User: The target is ATP synthase subunit delta from Prevotellaceae.

Target sequence: MDIGIVASRYAKALFRFSVEKNEEKTVYSEMQRLDRSFRQVAALNVTLQNPLLKNEQKISLLSMACAEEKQEIAESTKRFIRLVVEKKRAEMMHFIATSFVRLYEEEKRIVNAHLTLATPATERVTERLLSLVKARTNREVCLNTNVDPTLQAGFILEYDDYRLDASLRGQLENLRRDLK

Starting binder: PSAEELDELRVKAEVWIEQAEKVGKTIPLSEDLKKAMEDVKKALSKDYDTLRKAFKNFKKFFGKFLKANQ

A model of the two together, with the target as the first chain:
């Protein structure tokens, strides 16, 4: 059994159903949160594989991982989680979420941009760099930020095949290379 | 240089200036660094070569400041 093929089929089904209900953007946000939850909480995946957990407990955990607070998740997502758990495919839920995110981005032509800064990003910096990427790509942009103090100053911006290293660290590395 | 290259340089300069201003709220900035920052701010609306020179000079002073205050 090929996990990638099965996960892709489930993701396509969720995408089509969510589009029919006009919920695809909300479901995209929920699948992104679910992906982050799996990446940040190693116990989540291990717990979902526990045979002593009942289906309703698995559904509750997955639903909580899709929403930030006590926020209700989309109806498409609720029905989908139940289907996956009842089909005994809960262990595949992370792959399904990742597949859905990729499918949505391809269909909507979203650019994934990564911003690494020497200090925490301000809202102003985030907006300025988002606008730069949007102007260059003429597409919807999803910007992810992190902090790496080893840059010392400046930033690194990456999207598609493009990489802009505007950091002090990068400047020093280039100088060392040119001197050799 | 293209309009895109100029806008990119402006973004670089704006981000670096904001980082230096944030550090300045905690650690007093040297007078040379403050002058270099003002020169960049004035150059943001000017041509590529003017901004590039101002930004290069500012990065030099800010790099020295960061090293001195590690």
């Amino acid at each position: 059994m090929d996990i990638g093929i099965v996960a892709s089929r489930y993701a396509k089904a969720l995408f089509r159903f969510s589009v029919e209900k006009n919920e695809e953007k909300t479901v995209y946000s929920e699948m992104q949160r679910l992906d982050r939850s799996f990446r940040q909480v190693a116990a989540l995946n291990v717990t979902l594989q526990n045979p002593l957990l009942k289906n309703e407990q698995k559904i509750s955990l997955l639903s909580m991982a899709c929403a930030e607070e006590k926020q209700e998740i989309a109806e498409s997502t609720k029905r989908f989680i139940r289907l996956v758990v009842e089909k005994k495919r809960a262990e595949m839920m992370h792959f399904i979420a990742t597949s859905f995110v990729r499918l949505y981005e391809e269909e909507k032509r979203i650019v994934n941009a990564h911003l690494t800064l020497a200090t925490p990003a301000t809202e102003r910096v985030t907006e300025r760099l988002l606008s730069l990427v949007k102007a260059r790509t003429n597409r919807e942009v999803c910007l992810n930020t992190n902090v790496d103090p080893t840059l010392q100053a400046g930033f690194i911006l990456e999207y598609d095949d493009y990489r802009l290293d505007a950091s002090l660290r990068g400047q020093l590395e280039n100088l060392r290379r040119d001197l050799k | 240089p293209s309009a895109e290259e100029l806008d990119e340089l402006r973004v670089k300069a704006e981000v670096w200036i904001e980082q230096a201003e944030k550090v300045g709220k905690t650690i007093p900035l040297s007078e040379d660094l403050k002058k270099a920052m003002e020169d960049v701010k004035k150059a943001l609306s000017k041509d590529y070569d003017t901004l590039r020179k101002a930004f290069k000079n500012f990065k030099k002073f800010f790099g020295k400041f960061l090293k001195a205050n590690q």

All structures and binding effects discussed here are computed, not measured.

What does V to W at binder position 11 do?

Reply: Predicted affinity falls sharply. V11, on the binder's first helix, nestles against the target's R128, L129 and L132. With tryptophan, no reliable binding arrangement emerges, probably because the ring is too large for that space.

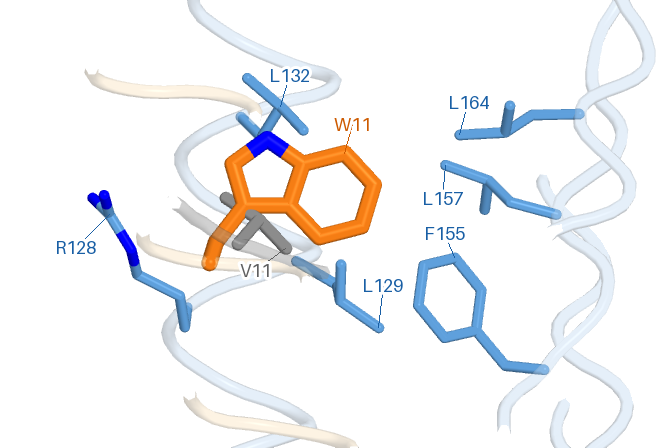
V to W at position 11 near target R128, L129 and L132, with the old side chain gray, the new one orange and target residues blue. Only one of the repeated predictions is pictured each time, with dashes for its possible hydrogen bonds; some don't hold up in repeat predictions, and the text doesn't count them.

User: What about E to Q at position 18 with L to E at position 66?

Reply: The pair is expected to hurt badly. Q18 still touches target T122 but loses glutamate's hydrogen bond to it and the salt bridge to R124. On the third helix, E66 replaces a marginal leucine contact with a charge against the target's nonpolar L168. Either edit could be responsible.

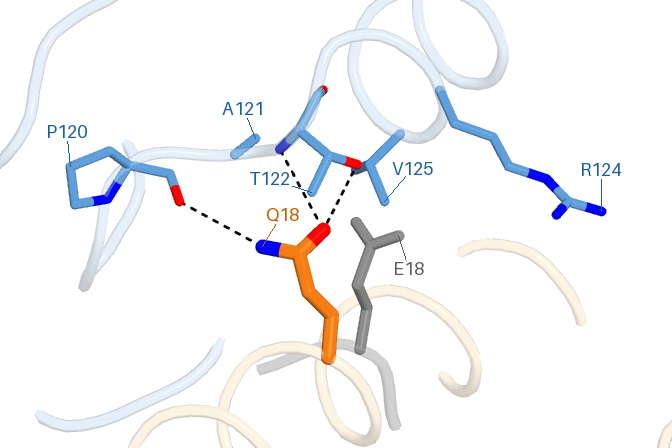
E to Q at position 18, beside target T122 and R124.

User: And Q to K at position 19 with L to K at position 66?

Reply: This candidate is predicted to destabilize the complex severely. In the reference, the best design so far, Q19 hydrogen-bonds to the backbone of target G154, while L66 only grazes the target. The candidate cannot be placed with confidence, so the cause is unclear.

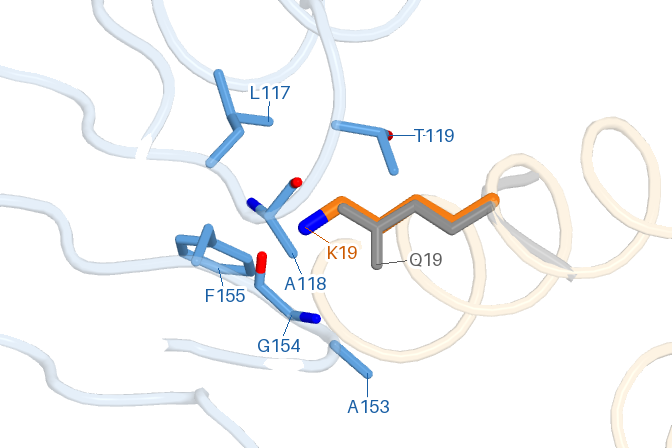
Q to K at position 19, overlaid on the reference pose near target L117 and G154.

User: How about E to I at position 18 and Q to V at position 19?

Reply: The modelled interface deteriorates greatly, leaving no dependable pose. Neither nonpolar side chain can supply the original hydrogen bonds to target T122 and G154, which may explain the result.

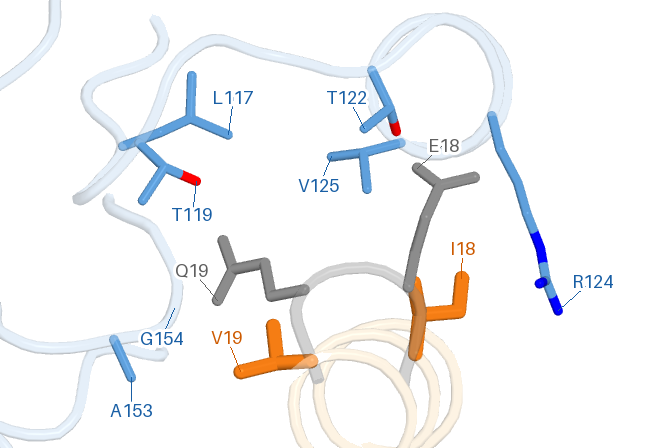
E to I at position 18 and Q to V at position 19, near target T122, R124 and G154.

User: What happens with E to A at position 8?

Reply: Predicted affinity drops steeply, and the binder's placement becomes uncertain. E8 forms a salt bridge with target R136, hydrogen-bonds to Y162 and rests on L164. Alanine, short and uncharged, presumably cannot replace these interactions.

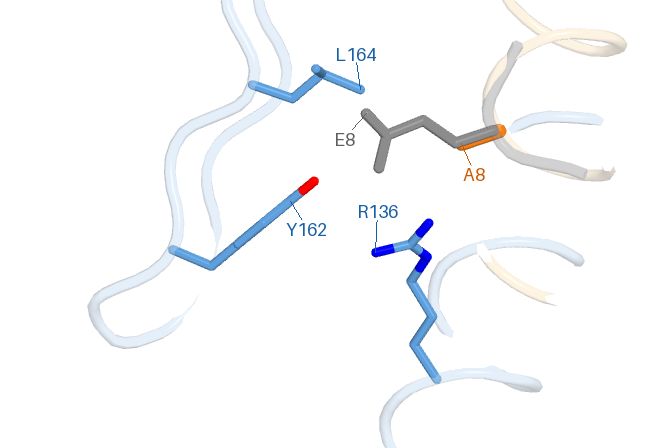
E to A at position 8, with target R136, Y162 and L164.

User: And W to V at position 16 with K to Y at position 59?

Reply: Together they are predicted to weaken binding greatly. W16 covers target A153, G154, S167 and L168 and hydrogen-bonds to the A166 backbone, whereas valine hardly reaches this patch. Y59 picks up a bond to that backbone, and binder R52 and K56 pair with target D178, but apparently these cannot make up for the missing indole.

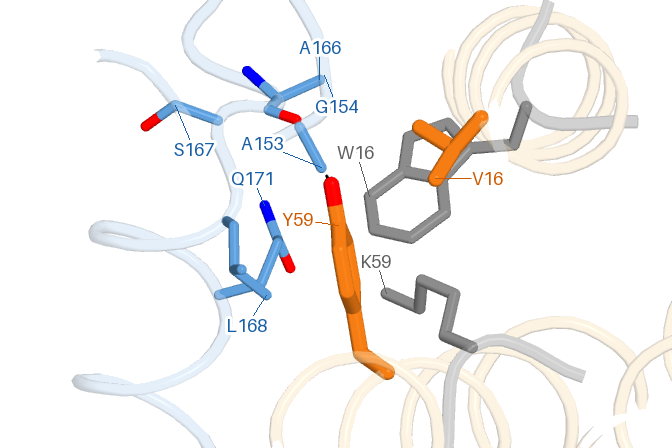
W to V at position 16 and K to Y at position 59, near target A166, L168 and Q171.

User: What does K to N at position 59 do alone?

Reply: It is expected to hurt. Asparagine hydrogen-bonds to target Q171 just as lysine does, and binder W16 gains contact with target A166, so the contacts do not explain the decline.

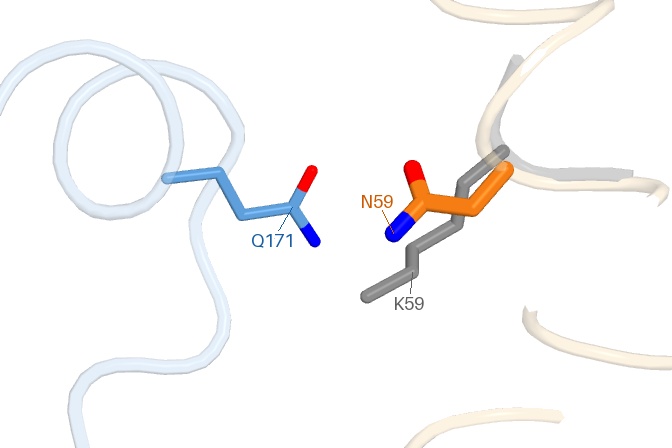
K to N at position 59, beside target Q171.

User: How does Q to L at position 19 fare with K to Q at position 59?

Reply: Predicted affinity falls. L19 gains nonpolar contact with target L117 and V125 but gives up the G154 backbone bond, and Q59 only brushes target Q171. Binder D7 also loses its salt bridge to target R128. The added packing seems not to repay the polar losses.

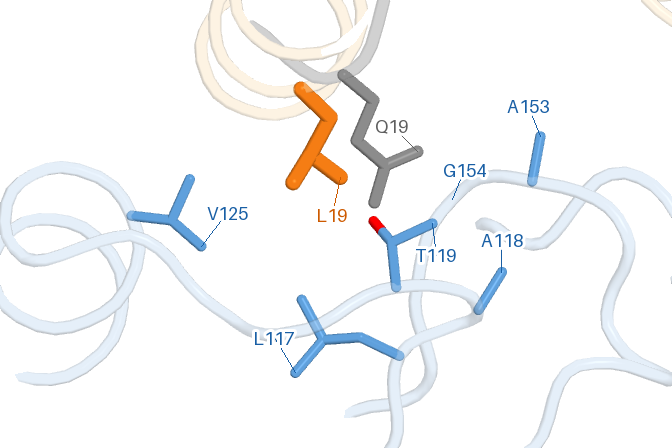
Q to L at position 19, among target L117, V125 and G154.

User: What about E to Y at position 8 with V to I at position 15?

Reply: The modelled interface deteriorates markedly. Y8 lies against target L132 and L164 without glutamate's links to R136 and Y162. I15 keeps valine's contacts and adds target L129. Lost polar bonds or crowding could be to blame.

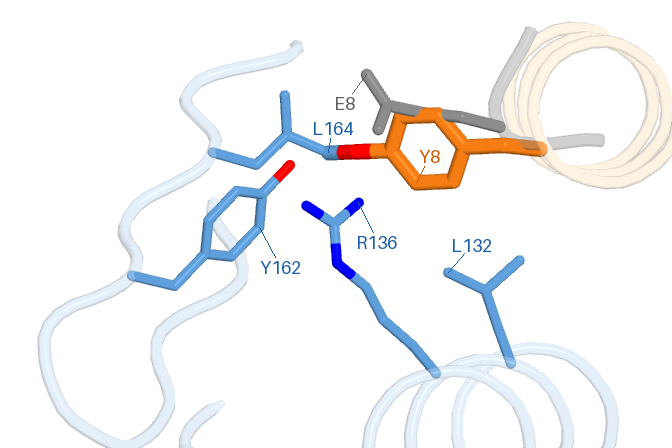
E to Y at position 8, near target L132, R136, Y162 and L164.

User: And E to W at position 4 with E to D at position 18?

Reply: Predicted affinity rises, and this candidate becomes the reference. E4 scarcely meets target R136, whereas W4 lies against both it and L132. The shorter D18 keeps the bonds to target T122 and R124 and adds contact with V125. Binder E8 loses its salt bridge to target R136, suggesting that this link is dispensable here.

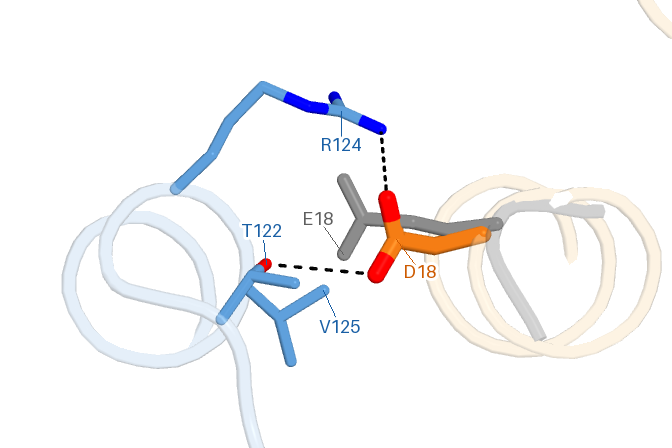
E to D at position 18, with target T122, R124 and V125.

User: From there, what about K to V at position 12 and V to F at position 15?

Reply: They are predicted to destabilize the complex greatly, and no trustworthy pose results. K12 lies along target F155, L164 and A166, and V15 fits against V125, L129 and F155. Valine may be too short for the first site, or phenylalanine too bulky for the second.

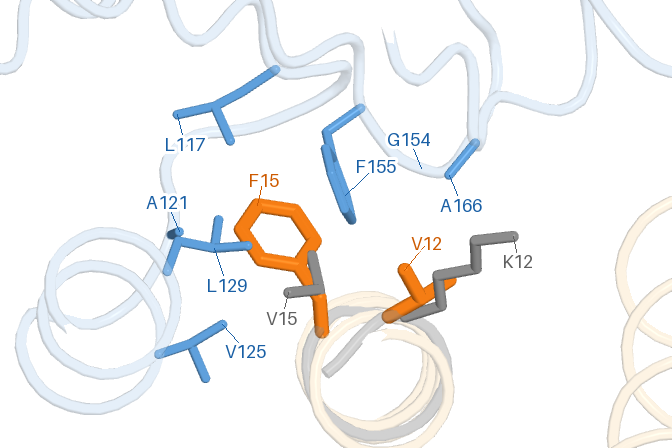
K to V at position 12 and V to F at position 15, near target V125, L129 and F155.

User: What does W to Q at position 4 do?

Reply: It is predicted to weaken binding. Glutamine still touches target R136 but loses L132, and the return of binder E8's salt bridge does not compensate. This suggests that tryptophan's broad ring contributes in its own right.

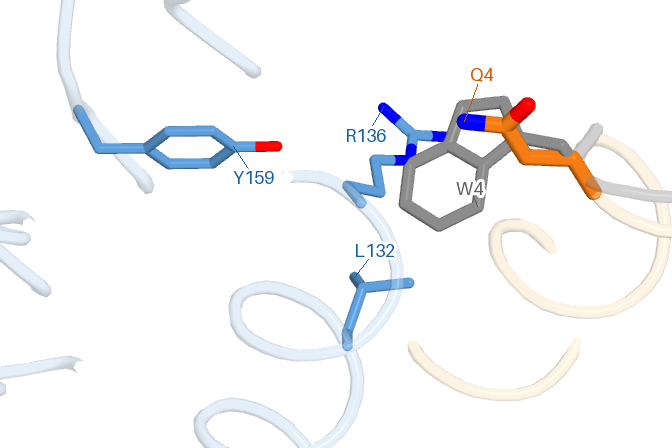
W to Q at position 4, near target L132 and R136.

User: And K to Q at position 59 by itself?

Reply: The modelled interface improves, so the edit is carried forward. K59 only skims target Q171 in the reference, while Q59 hydrogen-bonds to it. Binder D18 also settles against target T122, although W4 slips off target L132. The earlier setback with Q59 may therefore reflect its partner edit or the different background.

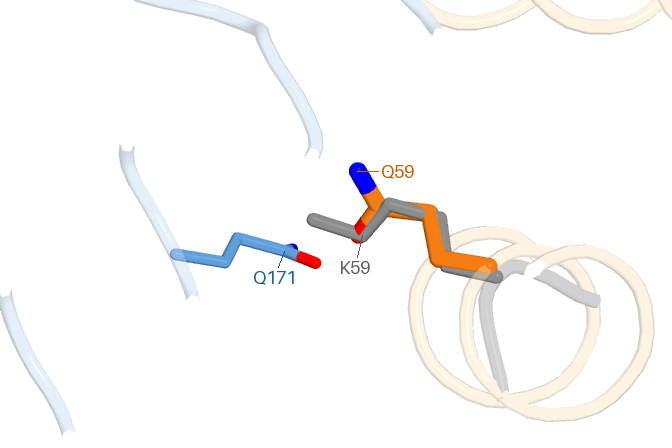
K to Q at position 59, beside target Q171.

User: How about E to R at position 8 with R to E at position 10?

Reply: Predicted affinity is essentially unchanged, and the reference stays. R8 preserves the hydrogen bond to target Y162 and the contact with L164, which may matter more than charge here. E10 adds a salt bridge to target R128, which R10 hardly touches, while packing elsewhere shows both gains and losses.

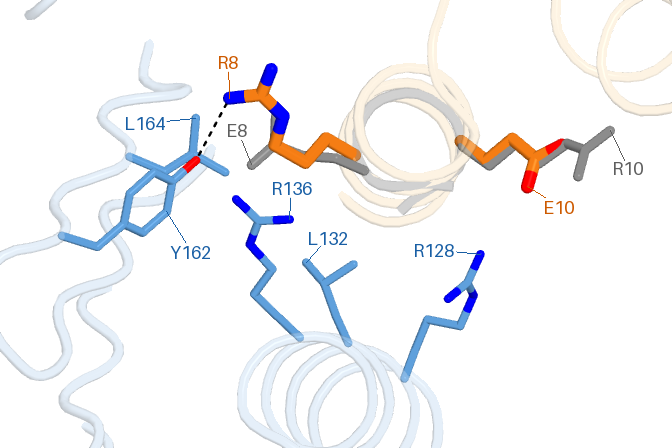
E to R at position 8 and R to E at position 10, near target R128, Y162 and L164.

User: What happens with K to Q at position 22 and V to A at position 40?

Reply: The pair is predicted to strengthen binding, and both edits join the reference. Q22 rests on target T122, whereas lysine only grazes T119 and P120. Position 40, on the second helix, has no consistent target contact with either residue. The new contact is a plausible cause, but neither edit is tested alone.

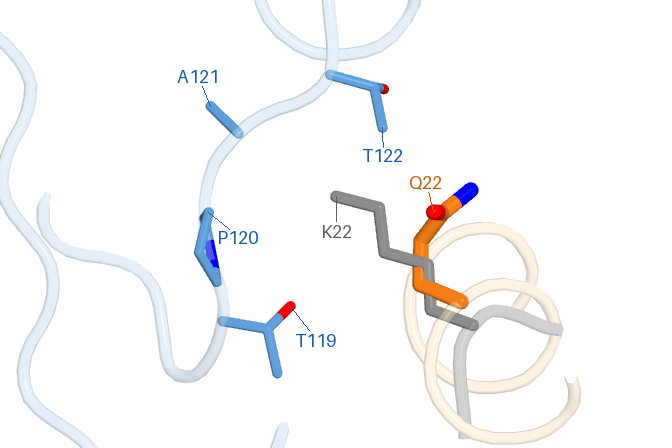
K to Q at position 22, beside target T119, P120 and T122.

User: And K to P at position 12 with E to D at position 14?

Reply: These are expected to hurt. P12 retains contact with target F155 and A166 but loses L164, and proline may distort the helix. D14 forms salt bridges with target R124 and R128 but lacks glutamate's packing against R128, while binder D7 switches from target R128 to R136.

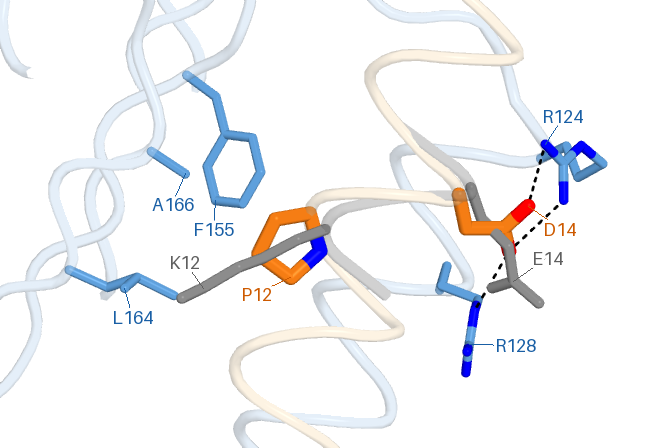
K to P at position 12 and E to D at position 14, near target R124, R128 and F155.

User: Which design is best overall, and what does this target want?

Reply: The best carries E to W at position 4, E to D at position 18, K to Q at position 22, V to A at position 40 and K to Q at position 59. Its predicted binding is far better than the starting binder's, with a confidently modelled interface.

Final binder: PSAWELDELRVKAEVWIDQAEQVGKTIPLSEDLKKAMEDAKKALSKDYDTLRKAFKNFQKFFGKFLKANQ

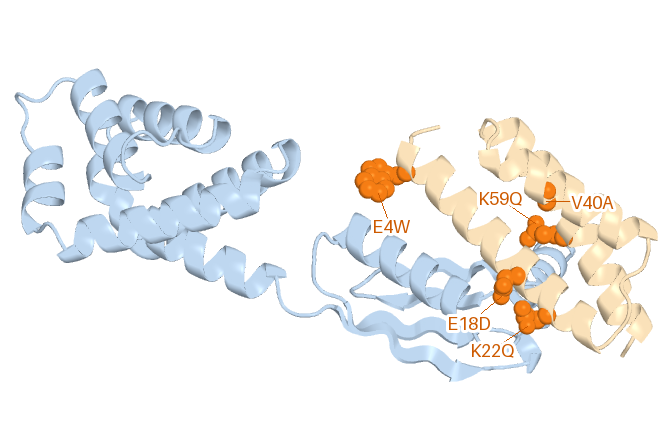
The final complex, with the target pale blue, the binder pale orange and side chains that differ from the start as orange spheres.

The predictions favor an interface carried mainly by the binder's first helix. At its center, small nonpolar V11 and V15 fit the target patch formed by V125, L129, L132 and F155. The long K12 lies across target F155, L164 and A166, and W16 provides a broad ring with a hydrogen bond to the target's A166 backbone.

Around this core, they favor acidic D7 and E14 facing target R128, and hydrogen-bonding side chains at positions 8, 18, 19 and 59 for target Y162, T122, G154 and Q171, respectively. Tryptophan suits position 4, and glutamine suits 59 and possibly 22.

They disfavor a bulky ring at 11, alanine at 8 and asparagine at 59. With less certainty, since these edits come in pairs, they also argue against enlarging 15, shortening 12 or 16, removing the acid at 18 and replacing the glutamine at 19.